Nanobody variants against a bacterial DUF5615 domain-containing protein

Target, a DUF5615 domain-containing protein: MRILIDMNLSPRWVEFFQKNDIEAIHWMKVGRPNDADKVIFQFASANDYIVFTNDLDFGAILAATQAKSPSVFQLKSQDLLPDAIGEIVVRCLNQYKNYIEEGSLITFDINKIRVRILPLK

Starting nanobody (VHH), numbered sequentially along the chain: EVQLLESGGGEVQPGGSLRLSCAASGFTFSSYSMHWYRQAPGKQREWVSTISPDLVIWYAESVKGRFTISRDNAKNTLYLQMSSLRAEDTAVYYCARRHDSRRYSYVWGQGTLVTVKP

Predicted starting complex, target first:
């Protein structure tokens, strides 16, 4: 499982995922801070990364393009740091691994996990 | 059977150059994105560069301007031209292709060692 962390999320997620045996790269190691979401998406799809983001625009891009990849793990939490939510996020990634491998939008809310199979209707 | 065989590694001084090759067999090479990864001692494997079938190219920030990825589809060969080498480039370099049956998984070569010494 390989995770691409978008610019809006802390680089501390890289070390956290690595400690949990999950490969991760932050967008700052790949591209520019102001790259369009589409550029990030194309990289993630071509290089088989799961997009890890708090940006709702990635869901809209998936819907508009009818894309089957990349899978997106979308945080809808007030606290976005691994110290606060990291263990629950890792558990969620492992629990929904088969959906992620199939192509999914996973929306992580502290109260509820939502899974939508790609392509979005 | 998919096979990937890296070559061209060796010892080089800082500022030097090396050209890595990856001979591919057992699949339609021209139809796949091809990747270079590297693994330094005691670190996780990290992405270096990718070239798509349509020749769209991506580089890690740490290698932009110093490394050039290319492919020769007639020879089923992937290349990495490395220049301005630094000590932090010391690693085993791997050629990779996406696994057909498991998304987010790769088929890996055996690797070729690059050592940058003073």
């Amino acid at each position: 499982m390989r995770i691409l962390i978008d610019m809006n999320l802390s680089p501390r997620w890289v070390e956290f995922f690595q400690k949990n045996d999950i490969e991760a790269i932050h967008w700052m190691k790949v591209g520019r801070p102001n790259d369009a979401d589409k550029v990030i998406f194309q990289f993630a799809s071509a290089n088989d990364y799961i997009v890890f983001t708090n940006d709702l625009d990635f869901g809209a891009i998936l819907a508009a393009t009818q894309a089957k990849s990349p899978s997106v793990f979308q945080l809808k939490s007030q606290d976005l740091l691994p110290d606060a939510i990291g263990e629950i996020v890792v558990r969620c990634l492992n629990q929904y691994k088969n959906y992620i491998e199939e192509g999914s939008l996973i929306t992580f809310d502290i109260n509820k996990i939502r899974v939508r199979i790609l392509p979005l209707k | 059977e998919v096979q990937l065989l890296e070559s061209g590694g060796g010892e080089v001084q800082p500022g030097g150059s090396l050209r890595l090759s990856c001979a591919a067999s057992g699949f339609t090479f021209s139809s796949y994105s091809m990747h270079w990864y590297r693994q330094a001692p005691g670190k996780q494997r990290e992405w270096v560069s990718t070239i798509s079938p349509d020749l769209v190219i991506w580089y890690a920030e740490s290698v932009k301007g110093r490394f050039t990825i290319s492919r020769d589809n007639a020879k089923n060969t992937l290349y990495l031209q490395m220049s301005s080498l630094r000590a932090e480039d010391t690693a085993v370099y791997y050629c990779a292709r996406r696994h057909d049956s498991r998304r987010y998984s790769y088929v890996w070569g055996q690797g070729t060692l690059v050592t940058v010494k003073p």

All structures and effects on binding described here were computed, not measured.

1. Y104K replaced a tyrosine in the binder's CDR3 that lay against target D48, Y49, I50, I100 and E101 and hydrogen-bonded to S71. Predicted affinity fell sharply, and the starting sequence remained the working design. The mutant could not be placed reliably on the target. A flexible, charged lysine was probably a poor substitute for an aromatic ring beside the target's isoleucines.

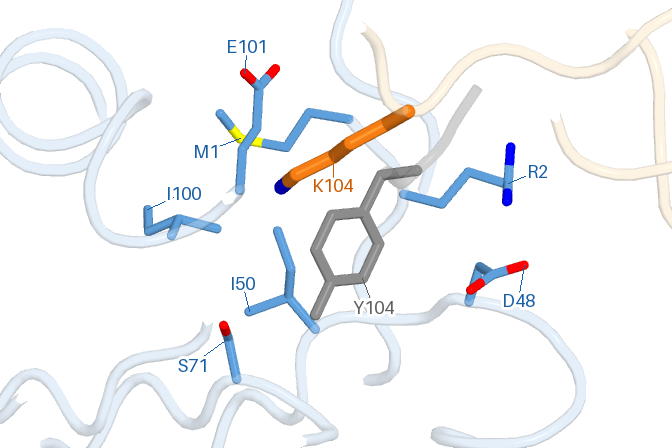
Y104K laid onto the earlier pose, with the old side chain gray, the new one orange and target residues, including I50, S71 and I100, blue. Each close-up shows one of several predicted models, with close polar atoms joined by dashes; some don't hold up in repeat predictions, and the text doesn't count them.

2. S105G removed the side chain of a CDR3 serine that had no steady contact with the target. The replacement was predicted to be strongly deleterious and was dropped. No dependable binding mode emerged, which lost contacts could not explain. Glycine may have loosened the backbone between binder Y104 and Y106, both of which engaged the target.

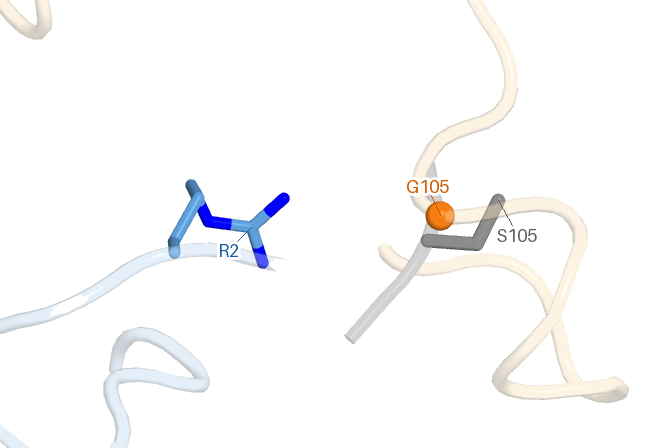
S105G superimposed on the earlier pose, near target R2.

3. R98T put threonine in place of a CDR3 arginine that rested against target D48 and formed a salt bridge with it. This was expected to hurt binding badly, so arginine stayed. The modelled complex was uncertain. Threonine, short and uncharged, presumably could not take over the pairing with the target's carboxylate.

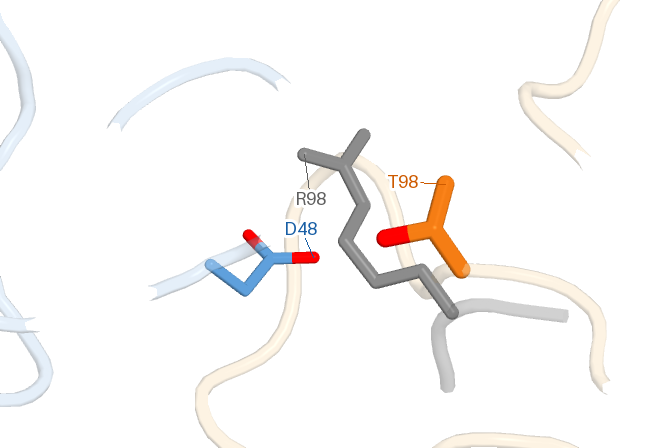
R98T laid onto the earlier pose, with target D48.

4. R103N changed another CDR3 arginine, which hydrogen-bonded to the backbone of target K68 and leaned on E101. Predicted binding was greatly reduced, and the mutant was set aside. It had no well-defined position on the target. Asparagine can form hydrogen bonds, but may have lacked the reach and positive charge suited to the surface around E101.

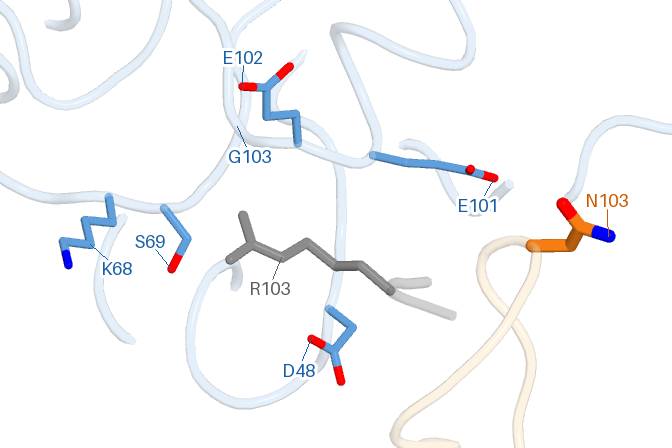
R103N overlaid on the earlier pose, near target K68, S69 and E101.

5. S52T added a methyl group to a CDR2 serine with no persistent target contact. It was predicted to be beneficial and entered the working design. The threonine only grazed target A46, while binder R98 lost its packing against D48 but kept the salt bridge. These contacts explained little; the branched side chain may have steadied CDR2 or filled a little space beside the target helix.

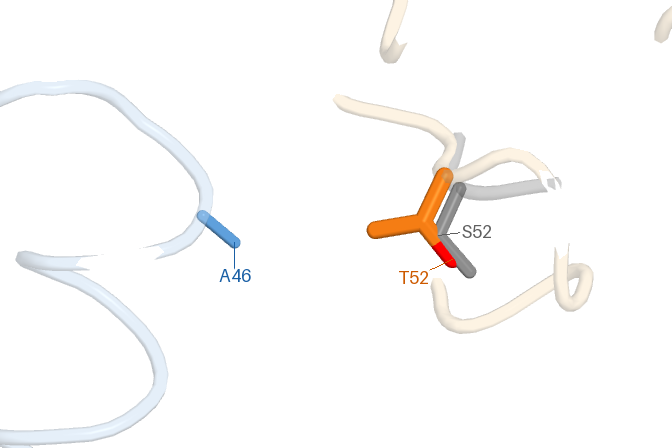
S52T beside target A46.

6. R103K exchanged one basic residue for another in CDR3, where the arginine's steady contact was now with target E101 alone. Predicted binding was essentially unchanged, and arginine was retained. Lysine also lay against E101, and binder R98 regained its packing against target D48. A long, positive side chain seemed sufficient here, even without arginine's guanidinium group.

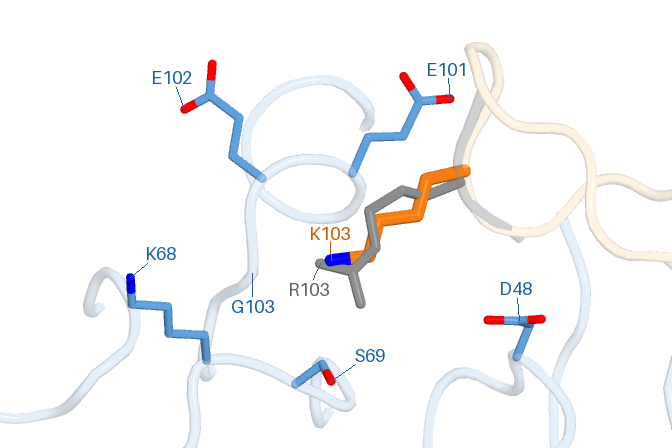
R103K with target D48, K68 and E101 among the surrounding residues.

7. Y104S shortened the CDR3 tyrosine, which in the working design touched target D48, Y49, I50, I100 and E101, hydrogen-bonded to S71, and bonded to D48 through its own backbone. The replacement was predicted to be very harmful and was not kept. No trustworthy pose was found. Serine preserved a hydroxyl, but probably could neither hold it as far out nor cover the surface that the ring had covered.

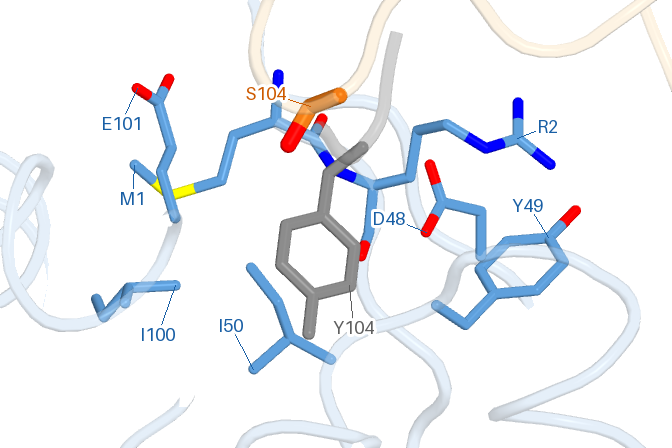
Y104S laid onto the earlier pose, among target D48, Y49, I50 and I100.

8. R103I placed a branched hydrophobic residue where the CDR3 arginine had rested on target E101. Predicted affinity fell steeply, leaving the working design as it was. The mutant's contacts could not be assigned with confidence. Set beside the lysine result, this suggested that a hydrocarbon side chain was not enough without length and a charged tip.

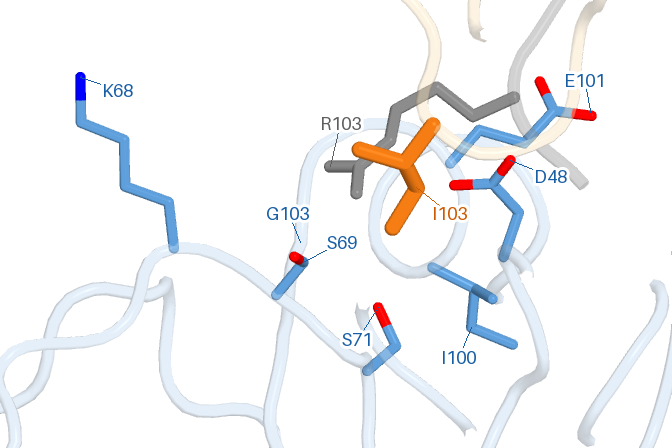
R103I near target K68, S69, I100 and E101.

9. R98P introduced proline near the start of CDR3, in place of the arginine salt-bridged to target D48. It was expected to hurt severely and was discarded. The binder's placement became unreliable. Proline may have distorted the loop, but threonine had also fared badly, so loss of the charge pair was the simpler explanation for both.

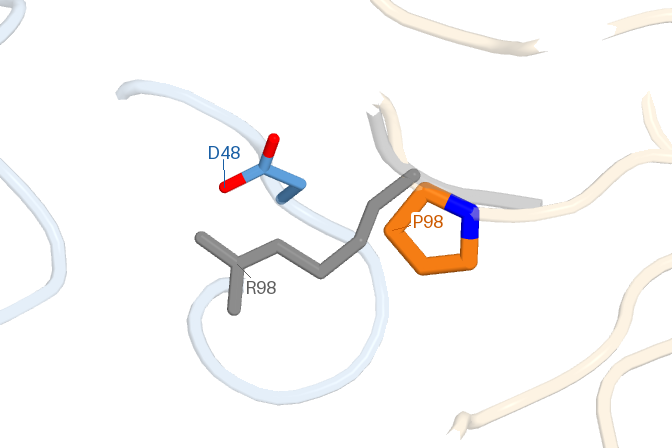
R98P superimposed on the earlier pose, beside target D48.

10. Y104N substituted a small amide for the CDR3 ring that contacted target I50, I100 and their neighbours and hydrogen-bonded to S71. A large fall in predicted affinity followed, and tyrosine stayed. There was no convincing model of the complex. Together with lysine and serine, asparagine suggested that polar groups could not make up for the broad packing surface of the ring.

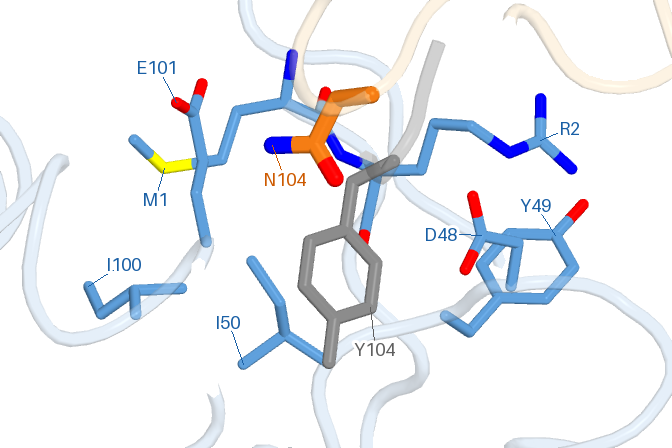
Y104N overlaid on the earlier pose, with target Y49, I50, I100 and E101.

11. R103Y brought an aromatic ring to the CDR3 position where arginine lay against target E101. Predicted binding was reduced, though less drastically than with asparagine or isoleucine, and the replacement was not adopted. The pose was again uncertain. Tyrosine's greater length may have recovered part of arginine's role, while leaving the charge missing.

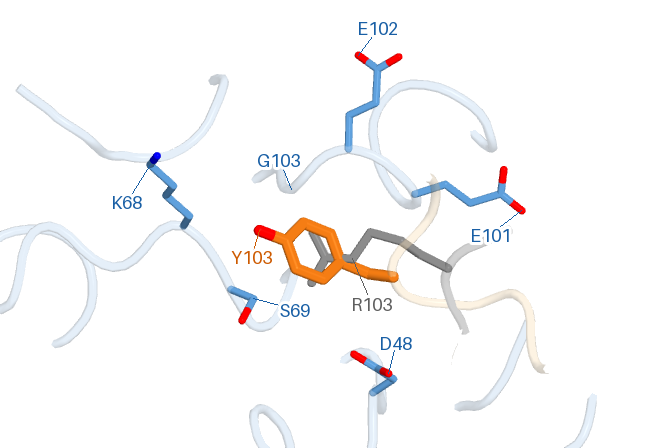
R103Y near target D48, K68, S69 and E101.

12. S33N lengthened a CDR1 serine that only brushed target A46. Predicted affinity rose markedly, and the working design became S33N/S52T. The asparagine hydrogen-bonded to the backbone of A46. Elsewhere, binder R98 packed against target D48 again, and binder Y106 gained a hydrogen bond to the same aspartate. The amide probably bridged a gap too wide for serine, which may also have seated CDR3 better.

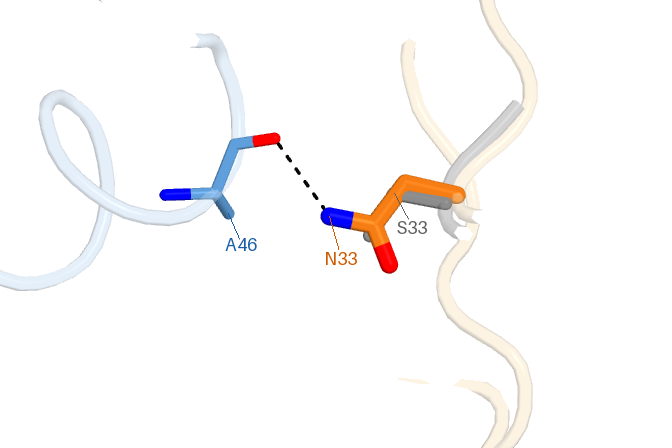
S33N beside target A46.

13. R103K was made in this new background, where the CDR3 arginine both packed against target E101 and hydrogen-bonded to its backbone. The replacement was predicted to be neutral and was not carried forward. Lysine kept the packing without the hydrogen bond, and binder Y104 lost its bond to the backbone of target S71. Length and charge appeared to matter more than either bond.

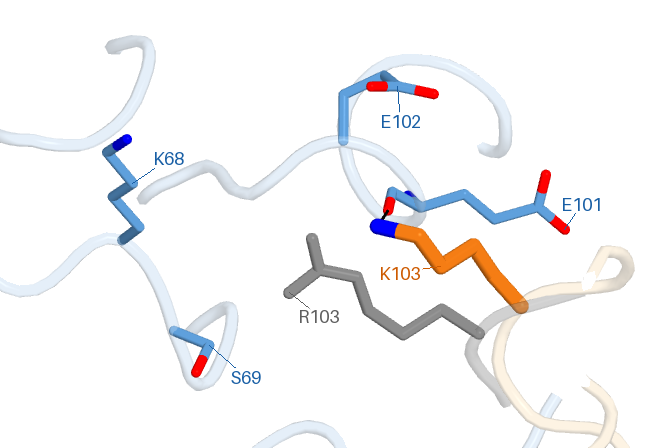
R103K with target K68, S69, E101 and E102.

14. S105E put an acidic side chain on CDR3, replacing a serine that lightly touched target R2. It was predicted to be helpful, and the working design became S33N/S52T/S105E. The glutamate made only glancing contacts with target M1, R2 and K97, with no steady salt bridge. Longer-range attraction to this basic patch was a plausible reason, and unlike glycine, glutamate would not have added backbone flexibility.

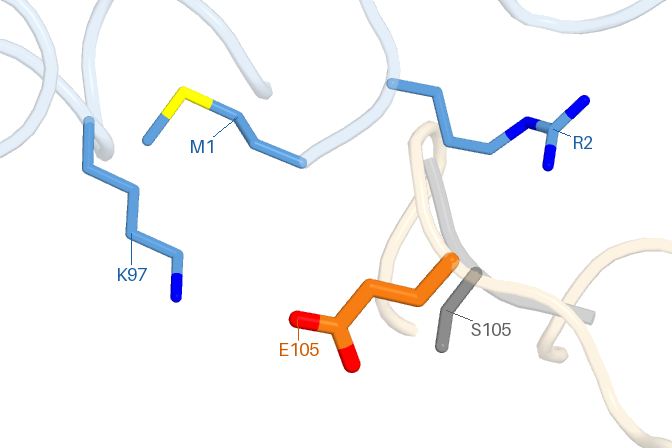
S105E near target M1, R2 and K97.

15. S101D added a further negative charge to CDR3, at a serine in marginal contact with target E101. The change was predicted to be harmless but of no benefit, so serine remained. The aspartate had no lasting contact with the target. It probably faced solvent, far enough from target E101 for repulsion to matter little.

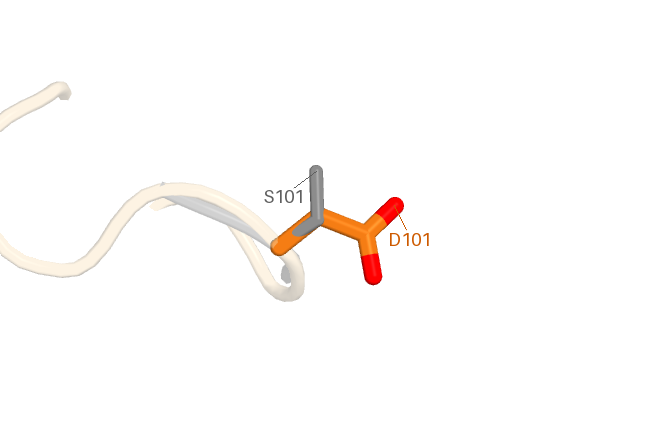
S101D, with no target residue close enough to be drawn.

16. R103Y was applied to the triple mutant, in which the CDR3 arginine hydrogen-bonded to target E101 through its own backbone. Predicted affinity fell, and the working design kept arginine. This time the tyrosine could be seen packing against target D48 and E101. Binder Q44 and Y104 gained hydrogen bonds to target Q18 and R2, respectively, while binder Y37 lost its bond to target Y49. Beside these acidic residues, a neutral ring probably could not replace a positive charge.

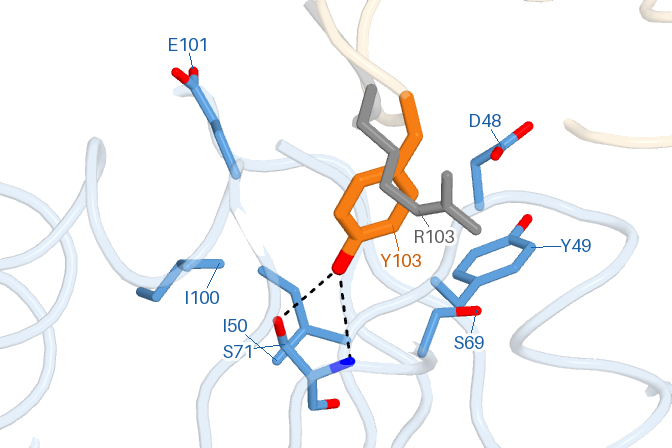
R103Y among target D48, Y49, I50, I100 and E101.

17. Y106L replaced a CDR3 tyrosine that lay against target R2 and D48 and hydrogen-bonded to D48 and the backbone of N47. Predicted binding was about the same, and tyrosine was left in place. Leucine kept only the contact with R2. The tyrosine's hydrogen bonds apparently added little net benefit, perhaps because water could satisfy the same groups.

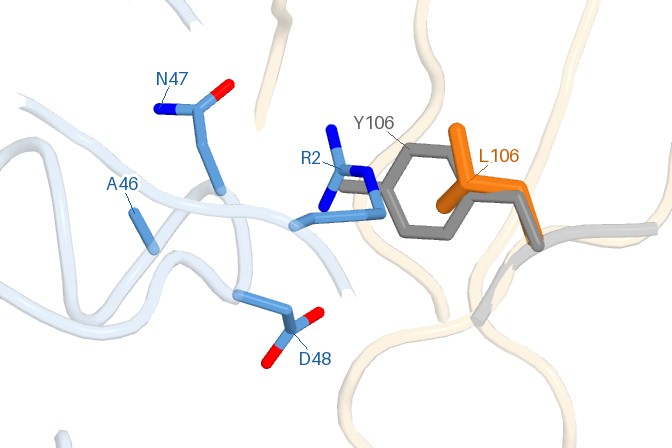
Y106L with target R2, A46, N47 and D48.

18. W58H reduced the size of a CDR2 ring that covered F43 and A46 on a target helix. The mutant was predicted to be highly deleterious and was rejected. No reliable bound arrangement was obtained. Histidine, smaller and more polar than tryptophan, likely buried too little of this hydrophobic patch.

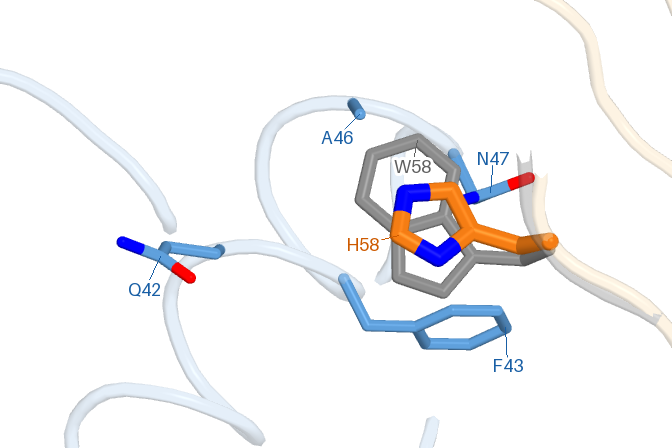
W58H laid onto the earlier pose, against target Q42, F43, A46 and N47.

19. Y59N altered the next CDR2 residue, a tyrosine that scarcely reached target V30. It was expected neither to help nor to hurt, and the working design stood. Asparagine made similarly faint contact with V30. This ring seemed to lie outside the main interface, despite being adjacent to binder W58.

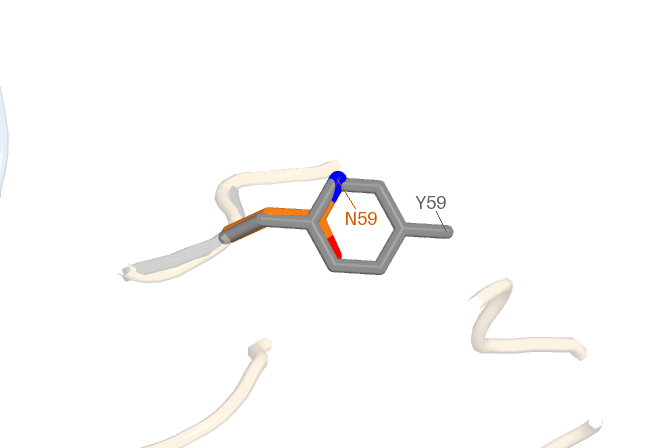
Y59N, with no target residue near enough to be shown.

The best design overall was S33N/S52T/S105E, whose predicted binding was greatly improved over the start and whose interface was modelled with confidence.

Final sequence: EVQLLESGGGEVQPGGSLRLSCAASGFTFSSYNMHWYRQAPGKQREWVSTITPDLVIWYAESVKGRFTISRDNAKNTLYLQMSSLRAEDTAVYYCARRHDSRRYEYVWGQGTLVTVKP

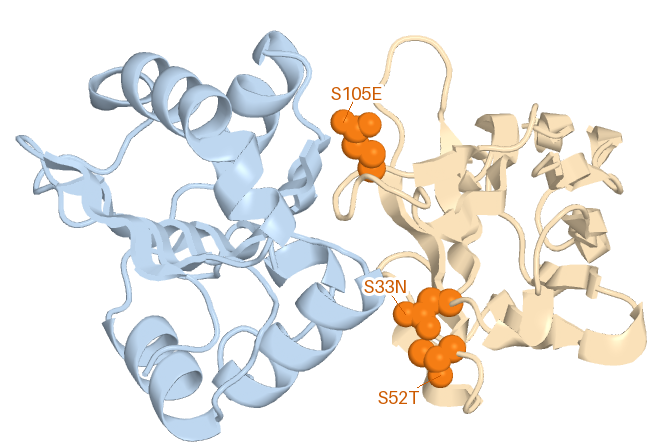
The final complex, with the target pale blue, the binder pale orange and the S33N/S52T/S105E side chains as orange spheres.

The predictions favored a binder that kept Y104 against target I50, I100 and S71, W58 on target F43 and A46, and R98 paired with target D48. They also favored a long, basic side chain at binder position 103 near target E101, with arginine and lysine about equal. Around these anchors, the largest predicted gain came from asparagine at 33, reaching the backbone of target A46. Threonine at 52 and glutamate at 105, the latter near target R2 and K97, gave further gains. Binder H35, W47 and T50 hydrogen-bonded to target N47 in the final model, but were never varied, so their importance remained untested.

The predictions argued against lysine or small polar residues at binder position 104, histidine at 58, loss of the positive charge at 98 or 103, and glycine at 105. They tolerated aspartate at 101, asparagine at 59 and leucine at 106, which made these the more promising positions for changing the binder at little expected cost to affinity.